Target, the DUF721 domain-containing protein from Thermotogales (the sequence may be one domain of it): MLTLKNAIKELSRTNSFFQKVYFLSILSEKSQEIFGQIIAKHIKFIEYKEGTLSIECDDCIWASEIRKMSRQIKKRIYNIVQIKVDKIIVSC
Starting binder, an 83-residue minibinder: SDEEVAEELEELARLFRGYSRDFGDILRSLARRIRRRGLSEETKRAFIRAVSRFARREGMDVEELREAGRRLIRMIRELLEAQ

Computed backbone of the complex, before any changes:
Amino acid sequence: MLTLKNAIKELSRTNSFFQKVYFLSILSEKSQEIFGQIIAKHIKFIEYKEGTLSIECDDCIWASEIRKMSRQIKKRIYNIVQIKVDKIIVSC
Amino acid sequence: SDEEVAEELEELARLFRGYSRDFGDILRSLARRIRRRGLSEETKRAFIRAVSRFARREGMDVEELREAGRRLIRMIRELLEAQ
Repeated sequence: MLTLKNAIKELSRTNSFFQKVYFLSILSEKSQEIFGQIIAKHIKFIEYKEGTLSIECDDCIWASEIRKMSRQIKKRIYNIVQIKVDKIIVSC
Repeated sequence: SDEEVAEELEELARLFRGYSRDFGDILRSLARRIRRRGLSEETKRAFIRAVSRFARREGMDVEELREAGRRLIRMIRELLEAQ
């Protein structure tokens, strides 16, 4: 039984620092399932705040691909890790 | 047991270290203190002081993060007592 992991999940509901770390770690763990094997190698999760997910890419080509697929990516995130993302901001 | 809780805390420390090295180190220090001396009042105070310093350094709401730290301590104590 992972009681401390549940504690962090509970703290994440009321504390934005804990929420950011908890959500970003889950997204990183499942990034290949969400973005595919190729795109996942070129991204870094920067911030999650108030439904906005911030992603940094090592090349603007990947940022462009993510922007084109943003609705699909939000849906995958919700289906795979149950995190609701209202907006994706991508930088390069 | 103290060892089992310390191991869980070390896993959480690794998680946090990927996004905040300093906070990960605070959790690792807590785990080490629990393993060596248990969840004493001194251990609790040291952890809350470290959390407070971290919050001030990062420009975060100090009392909000301190309260989150106190809640974590309560849950650790409950876990230790259930064993």

The binder sits on a mostly hydrophobic stretch of target helix. At one end are the target's Thr3, Leu4, Ala7, Ile8 and Leu11; at the other are Phe17, Phe18, Val21, Leu24, Ser25 and Ser28, with Thr14 and the loop residue Asn15 between them. Two binder helices do most of the work. Helix 1 brings Glu8, Leu9, Leu12, Leu15, Phe16 and Tyr19, and helix 4 brings Leu65, Ala68, Arg71, Leu72, Met75 and Leu79. Ser20, Phe23, Phe54 and Met60 close around target Phe17. The polar contacts are few: the side chain of Glu8 hydrogen-bonds to the backbone of target Leu4, Tyr19 bonds to the backbone of Leu24 and to Ser28, and Arg71 bonds to Thr14.

Everything below, structures and affinity changes alike, comes from computed models, and no experiment has checked any of it. Each mutant is compared with the reference, meaning the best design so far, which at first is the starting binder.

The mutant S20A leaves predicted affinity essentially unchanged, and the reference stays as it is. Residue 20 is in the loop after helix 1, where the serine rests against target Phe17. The alanine rests there too. The serine hydroxyl makes no hydrogen bond to the target in the model, so removing it probably costs little. A contact between Leu79 and target Thr3 also disappears, with no visible effect on the ranking.

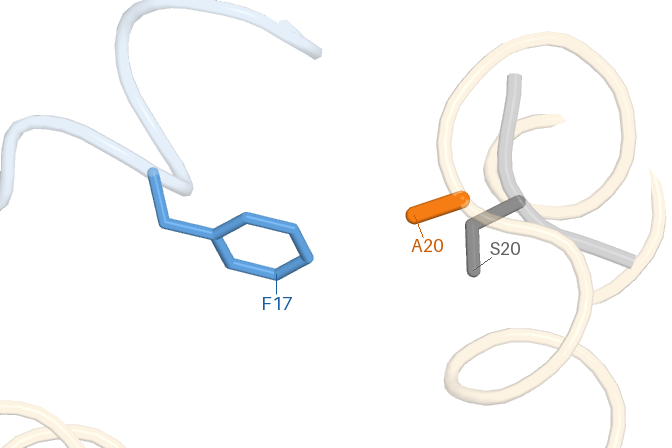
S20A in close-up beside target Phe17, with the old side chain in gray, the new one in orange and the target in blue. Each close-up shows one of several predicted models, with close polar atoms joined by dashes; some don't hold up in repeat predictions, and the text doesn't count them.

L15S + Y19F + M75Y is a triple mutant, and its predicted affinity is lower, so the reference is kept. In the reference, Leu15 touches target Ser25, Met75 lies on Ala7, and Tyr19 packs on Val21, Leu24 and Ser25 while making its two hydrogen bonds. The model does not place the mutant with confidence, so its new contacts cannot be read. Phenylalanine has no hydroxyl and cannot make the tyrosine's hydrogen bonds, which may explain part of the drop. The three mutations are not separated here.

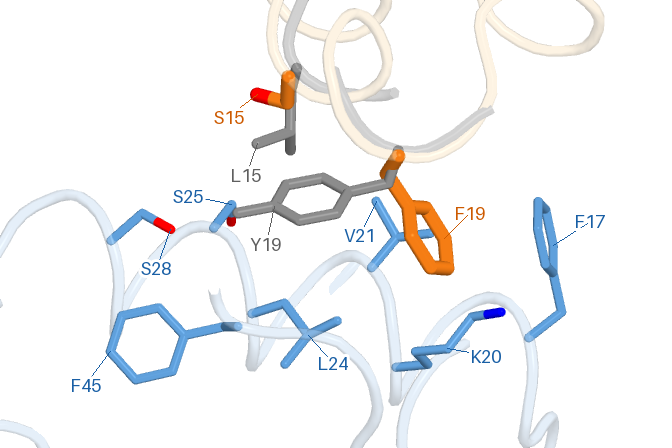
L15S and Y19F, laid onto the earlier pose, near target Val21, Leu24, Ser25 and Ser28.

With E8R + F23Y + L65F, predicted affinity is higher, and this mutant becomes the reference. At position 8 on helix 1, the glutamate's hydrogen bond to the Leu4 backbone is gone, and the arginine makes only slight contact with target Met1 and Leu4. Tyr23, on helix 2, keeps the phenylalanine's place against Phe17 and Phe18. On helix 4, Leu65 touches only Phe18, whereas Phe65 reaches Asn15, Phe17 and Phe18. The larger aromatic surface at 65 is a plausible source of the gain, but the mutations arrive together and none can be credited alone.

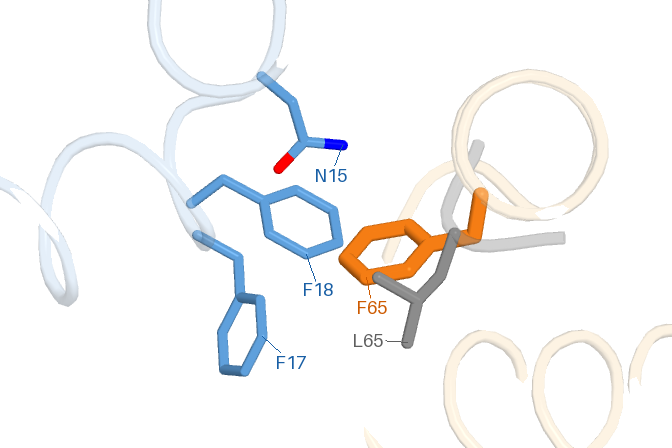
L65F in close-up, with target Asn15, Phe17 and Phe18.

Next comes Y23T + E64S + A68R, for which predicted affinity is much lower; the reference does not change. Before mutation, Tyr23 covers target Phe17 and Phe18, Glu64 touches Asn15, and Ala68 sits against Leu11 and Phe18. No reliable placement is predicted for the mutant. Arginine is far larger than alanine and carries a charge, so it may fit badly beside two hydrophobic residues. Losing the tyrosine ring could matter as much, and the result cannot tell the two apart.

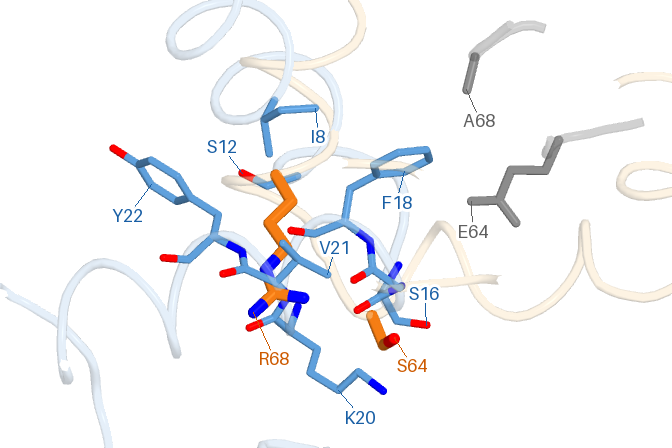
E64S and A68R, laid onto the earlier pose, near target Phe17 and Phe18.

The mutant E11V + L12E + A68M also has much lower predicted affinity and is not carried forward. All but one of these positions touch the target in the reference: Leu12 packs on Ile8, Ala68 meets Leu11 and Phe18, and Glu11 has no steady contact. The mutant's own pose is too uncertain to interpret. A likely contributor is L12E, which puts a negative charge where a leucine had been resting on an isoleucine. The share of the other two mutations stays open.

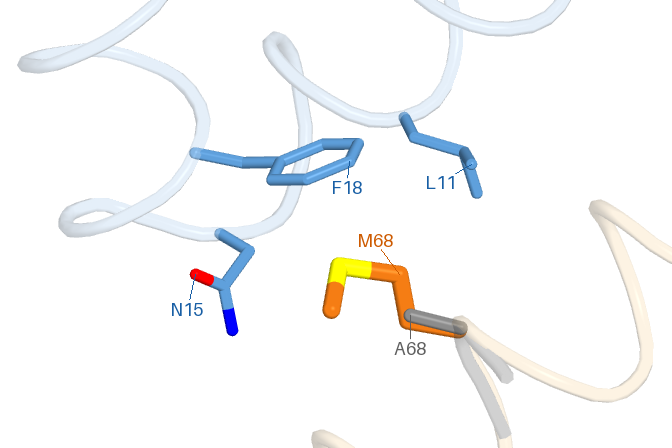
A68M in close-up, with target Leu11, Asn15 and Phe18.

L9F is a single mutation, and it makes predicted affinity higher; the mutant is the new reference. The contacts do not show an obvious reason. Leu9, on helix 1, touches target Leu4, while Phe9 holds no steady contact with the target at all. Elsewhere, on helix 4, Leu72 and Met75 both gain contact with Leu11. The phenylalanine may therefore act indirectly, through the way the binder's own helices pack, though that is only an inference.

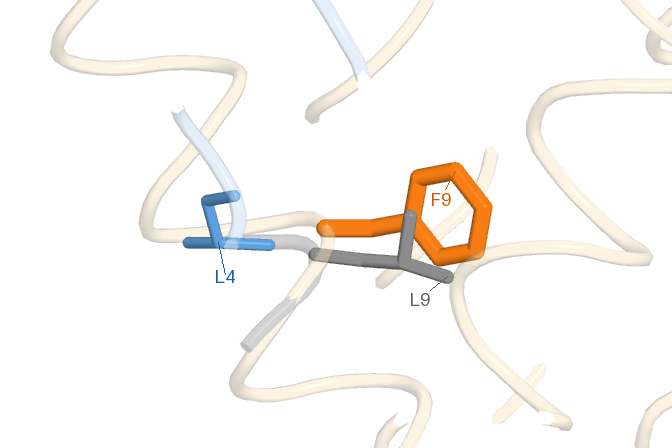
L9F in close-up, with target Leu4.

For Y19T + L72A + M75E, predicted affinity is much lower, and the reference holds. Tyr19 is the residue that packs on Val21, Leu24 and Ser25 and bonds to the Leu24 backbone and Ser28; Leu72 lies on Leu11, and Met75 on Ala7 and Leu11. The model gives no trustworthy arrangement for the replacements. All three remove hydrophobic surface from the interface, which fits a large loss, but the mutant does not show which removal hurts most.

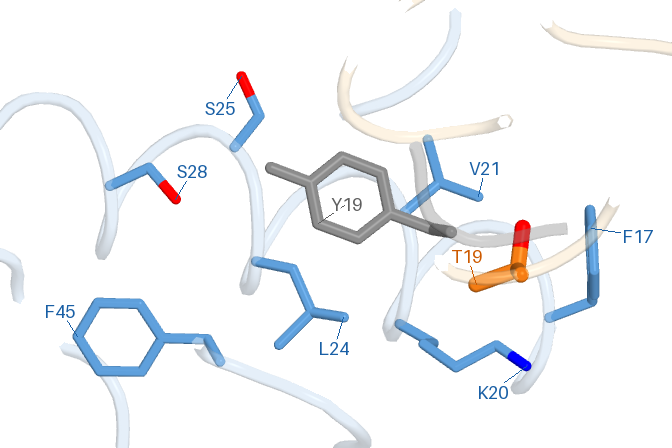
Y19T in close-up, with target Val21, Leu24, Ser25 and Ser28.

M75Y, now tested by itself, leaves predicted affinity about the same, so the reference is retained. The methionine on helix 4 touches target Ala7 and Leu11. The tyrosine still touches Ala7 but exchanges Leu11 for Glu10. Tyrosine combines a broad ring with a polar hydroxyl, so it can plausibly sit beside both a small hydrophobic residue and a charged one.

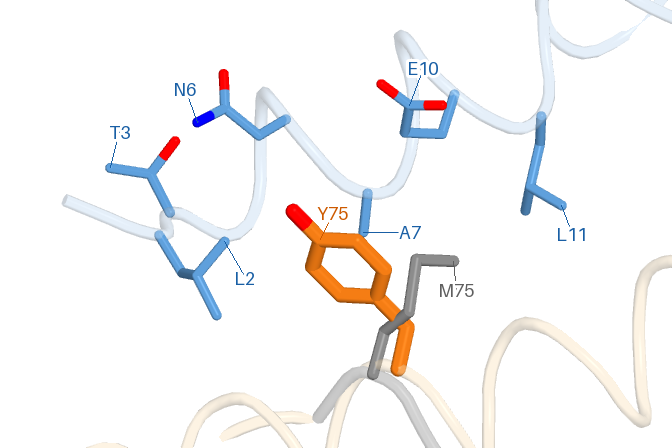
M75Y in close-up, with target Ala7, Glu10 and Leu11.

At the same position, M75L gives no real change in predicted affinity either, and the reference remains. Leu75 keeps both of the methionine's contacts, Ala7 and Leu11, and Leu79 additionally comes to rest on target Leu4. Leucine and methionine are both uncharged, hydrophobic and of similar size, which probably explains why one stands in for the other.

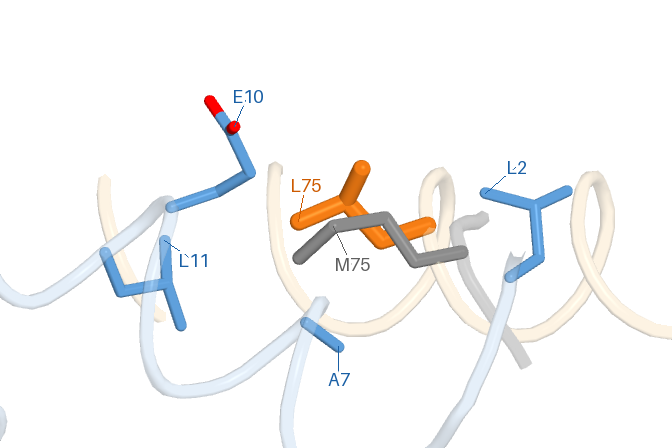
M75L in close-up, with target Ala7, Glu10 and Leu11.

Y23A + F65V + E78D is another triple, and its predicted affinity is much lower. The reference is unchanged. Tyr23 and Phe65 approach the same target pair, Phe17 and Phe18, from helices 2 and 4, and Phe65 also touches Asn15; Glu78 has no steady contact. The mutant's pose cannot be relied on. Both aromatic rings facing the target's phenylalanines are replaced by much smaller side chains, and the lost surface is a reasonable explanation, with the split between them unknown.

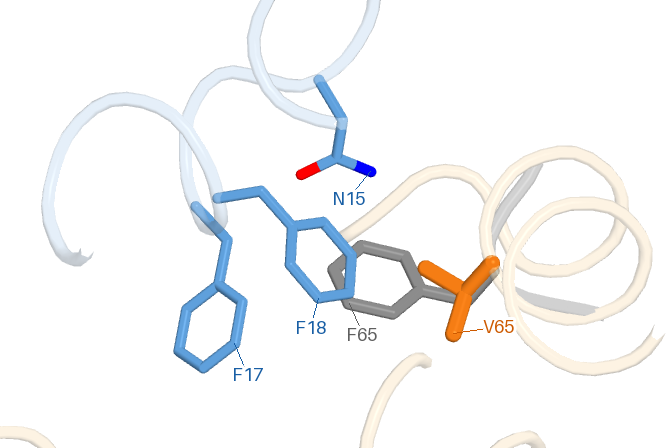
F65V, laid onto the earlier pose, near target Asn15, Phe17 and Phe18.

Predicted affinity is also much lower for E11M + L12I + R71I, and the reference stands. In it, Glu11 touches target Leu4, Leu12 packs on Leu4 and Ile8, and Arg71 lies along Leu11. Where the new side chains settle is not predicted with confidence. Isoleucine cannot offer the charge or the hydrogen-bonding groups of Arg71, but L12I and E11M are changed at the same time, so the cause is unresolved.

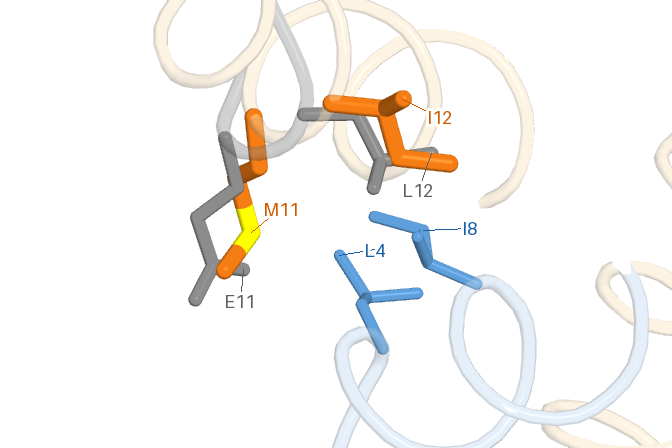
E11M and L12I in close-up, with target Leu4 and Ile8.

The mutant E11Q + Y19F + A68W fares no better: predicted affinity is much lower, and nothing is carried forward. Glu11 touches Leu4 in the reference, Tyr19 has its packing and hydrogen bonds around Leu24 and Ser28, and Ala68 fits against Phe18. The new contacts are not resolved. Tryptophan is much bulkier than alanine and may not fit where Ala68 lies close to the target, although loss of the Tyr19 hydroxyl could also contribute.

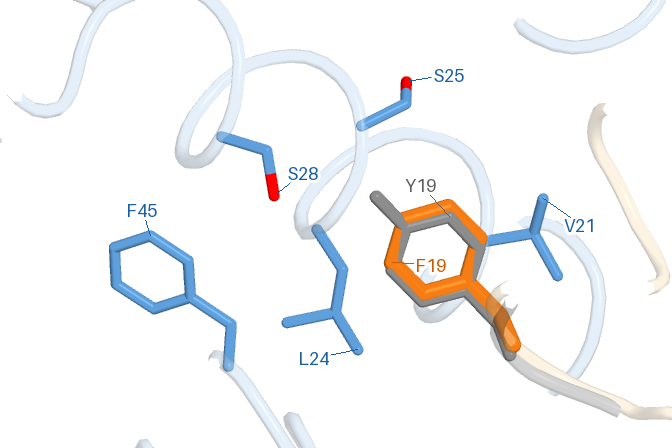
Y19F in close-up, with target Val21, Leu24, Ser25 and Ser28.

L12I appears here without companions, and predicted affinity is much lower; the reference is kept. This time the contacts can be read. Leu12 rests on both Leu4 and Ile8, while Ile12 keeps only Leu4. Neighboring Leu15 also shifts, giving up Ile8 for Val21. The two side chains have the same size and polarity, so the difference presumably lies in shape, since isoleucine branches closer to the backbone. This mutation alone is enough for a large loss.

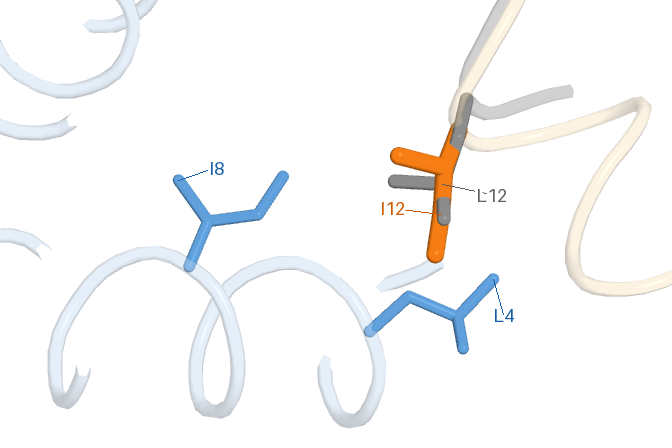
L12I in close-up, with target Leu4 and Ile8.

With E11L + L15D + F16W, predicted affinity is again much lower, and the reference is untouched. Glu11 contacts Leu4, Leu15 contacts Ile8, and Phe16 fills the space among Ile8, Phe17, Phe18 and Val21. The model offers no dependable pose for the mutant. Aspartate puts a charge where a leucine met an isoleucine, a probable penalty, but the effects of the tryptophan and of Leu11 cannot be separated from it.

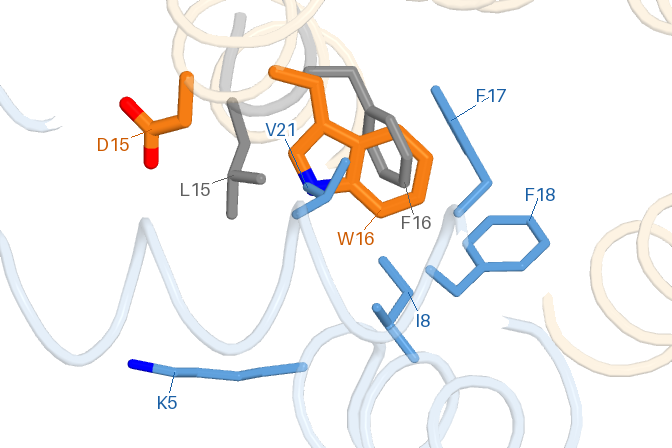
L15D and F16W in close-up, with target Ile8, Phe17, Phe18 and Val21.

E64L + F65M + M75Y has higher predicted affinity and becomes the reference. Leu64 only grazes Asn15, which Glu64 had touched more firmly. Met65 keeps Phe17 but gives up Asn15 and Phe18, and Tyr75 keeps Ala7 without Leu11. Nearby, Arg71 forms a hydrogen bond to Thr14 and Leu72 gains Phe18. Those gains may offset the losses. M75Y alone made no difference earlier, so the benefit probably needs E64L, F65M or the combination.

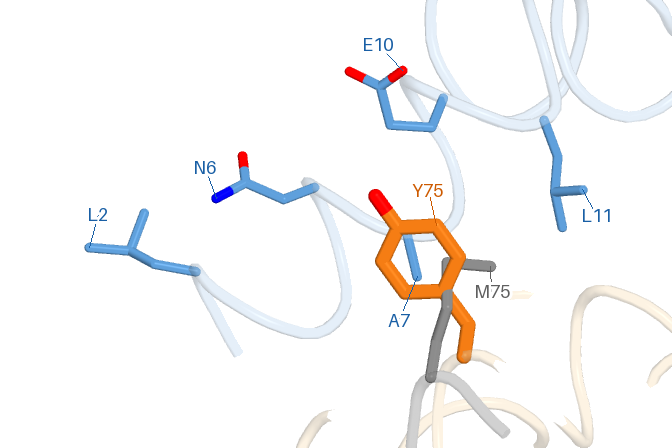
M75Y in close-up, with target Ala7, Glu10 and Leu11.

For R8F + F16R + Y23H, predicted affinity is much lower, and the reference stays. Arg8 touches Leu4, Phe16 sits among Ile8, Phe17, Phe18 and Val21, and Tyr23 lies against the two phenylalanines. The mutant has no clear predicted placement. The most likely problem is F16R, which puts a positive charge into a hydrophobic cluster, though the other two mutations may add to it.

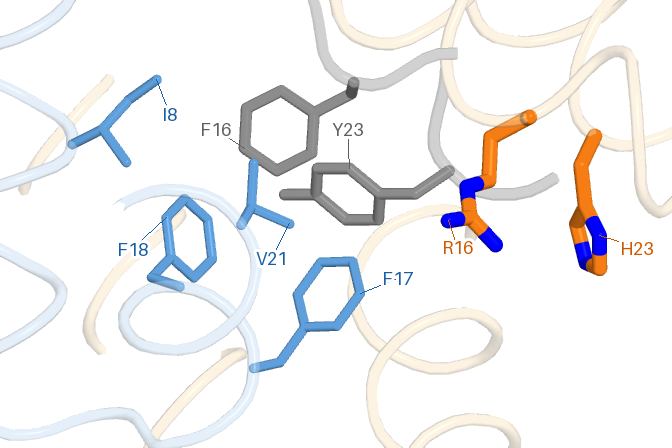
F16R and Y23H, laid onto the earlier pose, near target Ile8, Phe17, Phe18 and Val21.

The best design overall is therefore the E64L + F65M + M75Y mutant, which differs from the starting binder by E8R, L9F, F23Y, E64L, L65M and M75Y: SDEEVAERFEELARLFRGYSRDYGDILRSLARRIRRRGLSEETKRAFIRAVSRFARREGMDVELMREAGRRLIRYIRELLEAQ

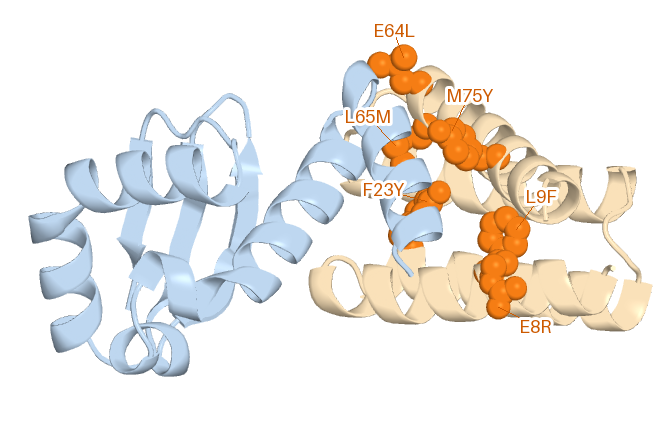
The whole final complex, target in pale blue and binder in pale orange, with the side chains that differ from the start as orange spheres.

Its predicted affinity is much higher than the starting binder's, and its modelled interface is confident.

The predictions favor a binder that covers this target's helical surface with well-fitted hydrophobic side chains. On helix 1, position 12 has the clearest requirement: leucine, touching Leu4 and Ile8, since even isoleucine costs a great deal. Leucine at 15 and phenylalanine at 16 suit the same surface, and mutants that bring a polar or charged residue to 12, 15 or 16 all do worse, though always in combination. Tyrosine at 19 offers both packing and hydrogen bonding near Leu24 and Ser28; every mutant without it loses predicted affinity, again alongside other mutations.

Around target Phe17 and Phe18, an aromatic residue at 23 looks favorable, with phenylalanine and tyrosine both present in good designs. Position 65 accepts phenylalanine or methionine in improved combinations, while the smaller valine appears only in a poor one. Alanine at 68 is best left alone, because arginine, methionine and tryptophan all occur in much weaker mutants, none tested singly. Position 75 is tolerant of methionine, leucine or tyrosine, but glutamate is a risk. Leucine at 72 and arginine at 71 are also worth keeping, on the less certain evidence of one combined mutant each. Position 9 is a reminder that a residue without steady target contact can still matter: phenylalanine there helps by itself, for reasons the contacts leave open.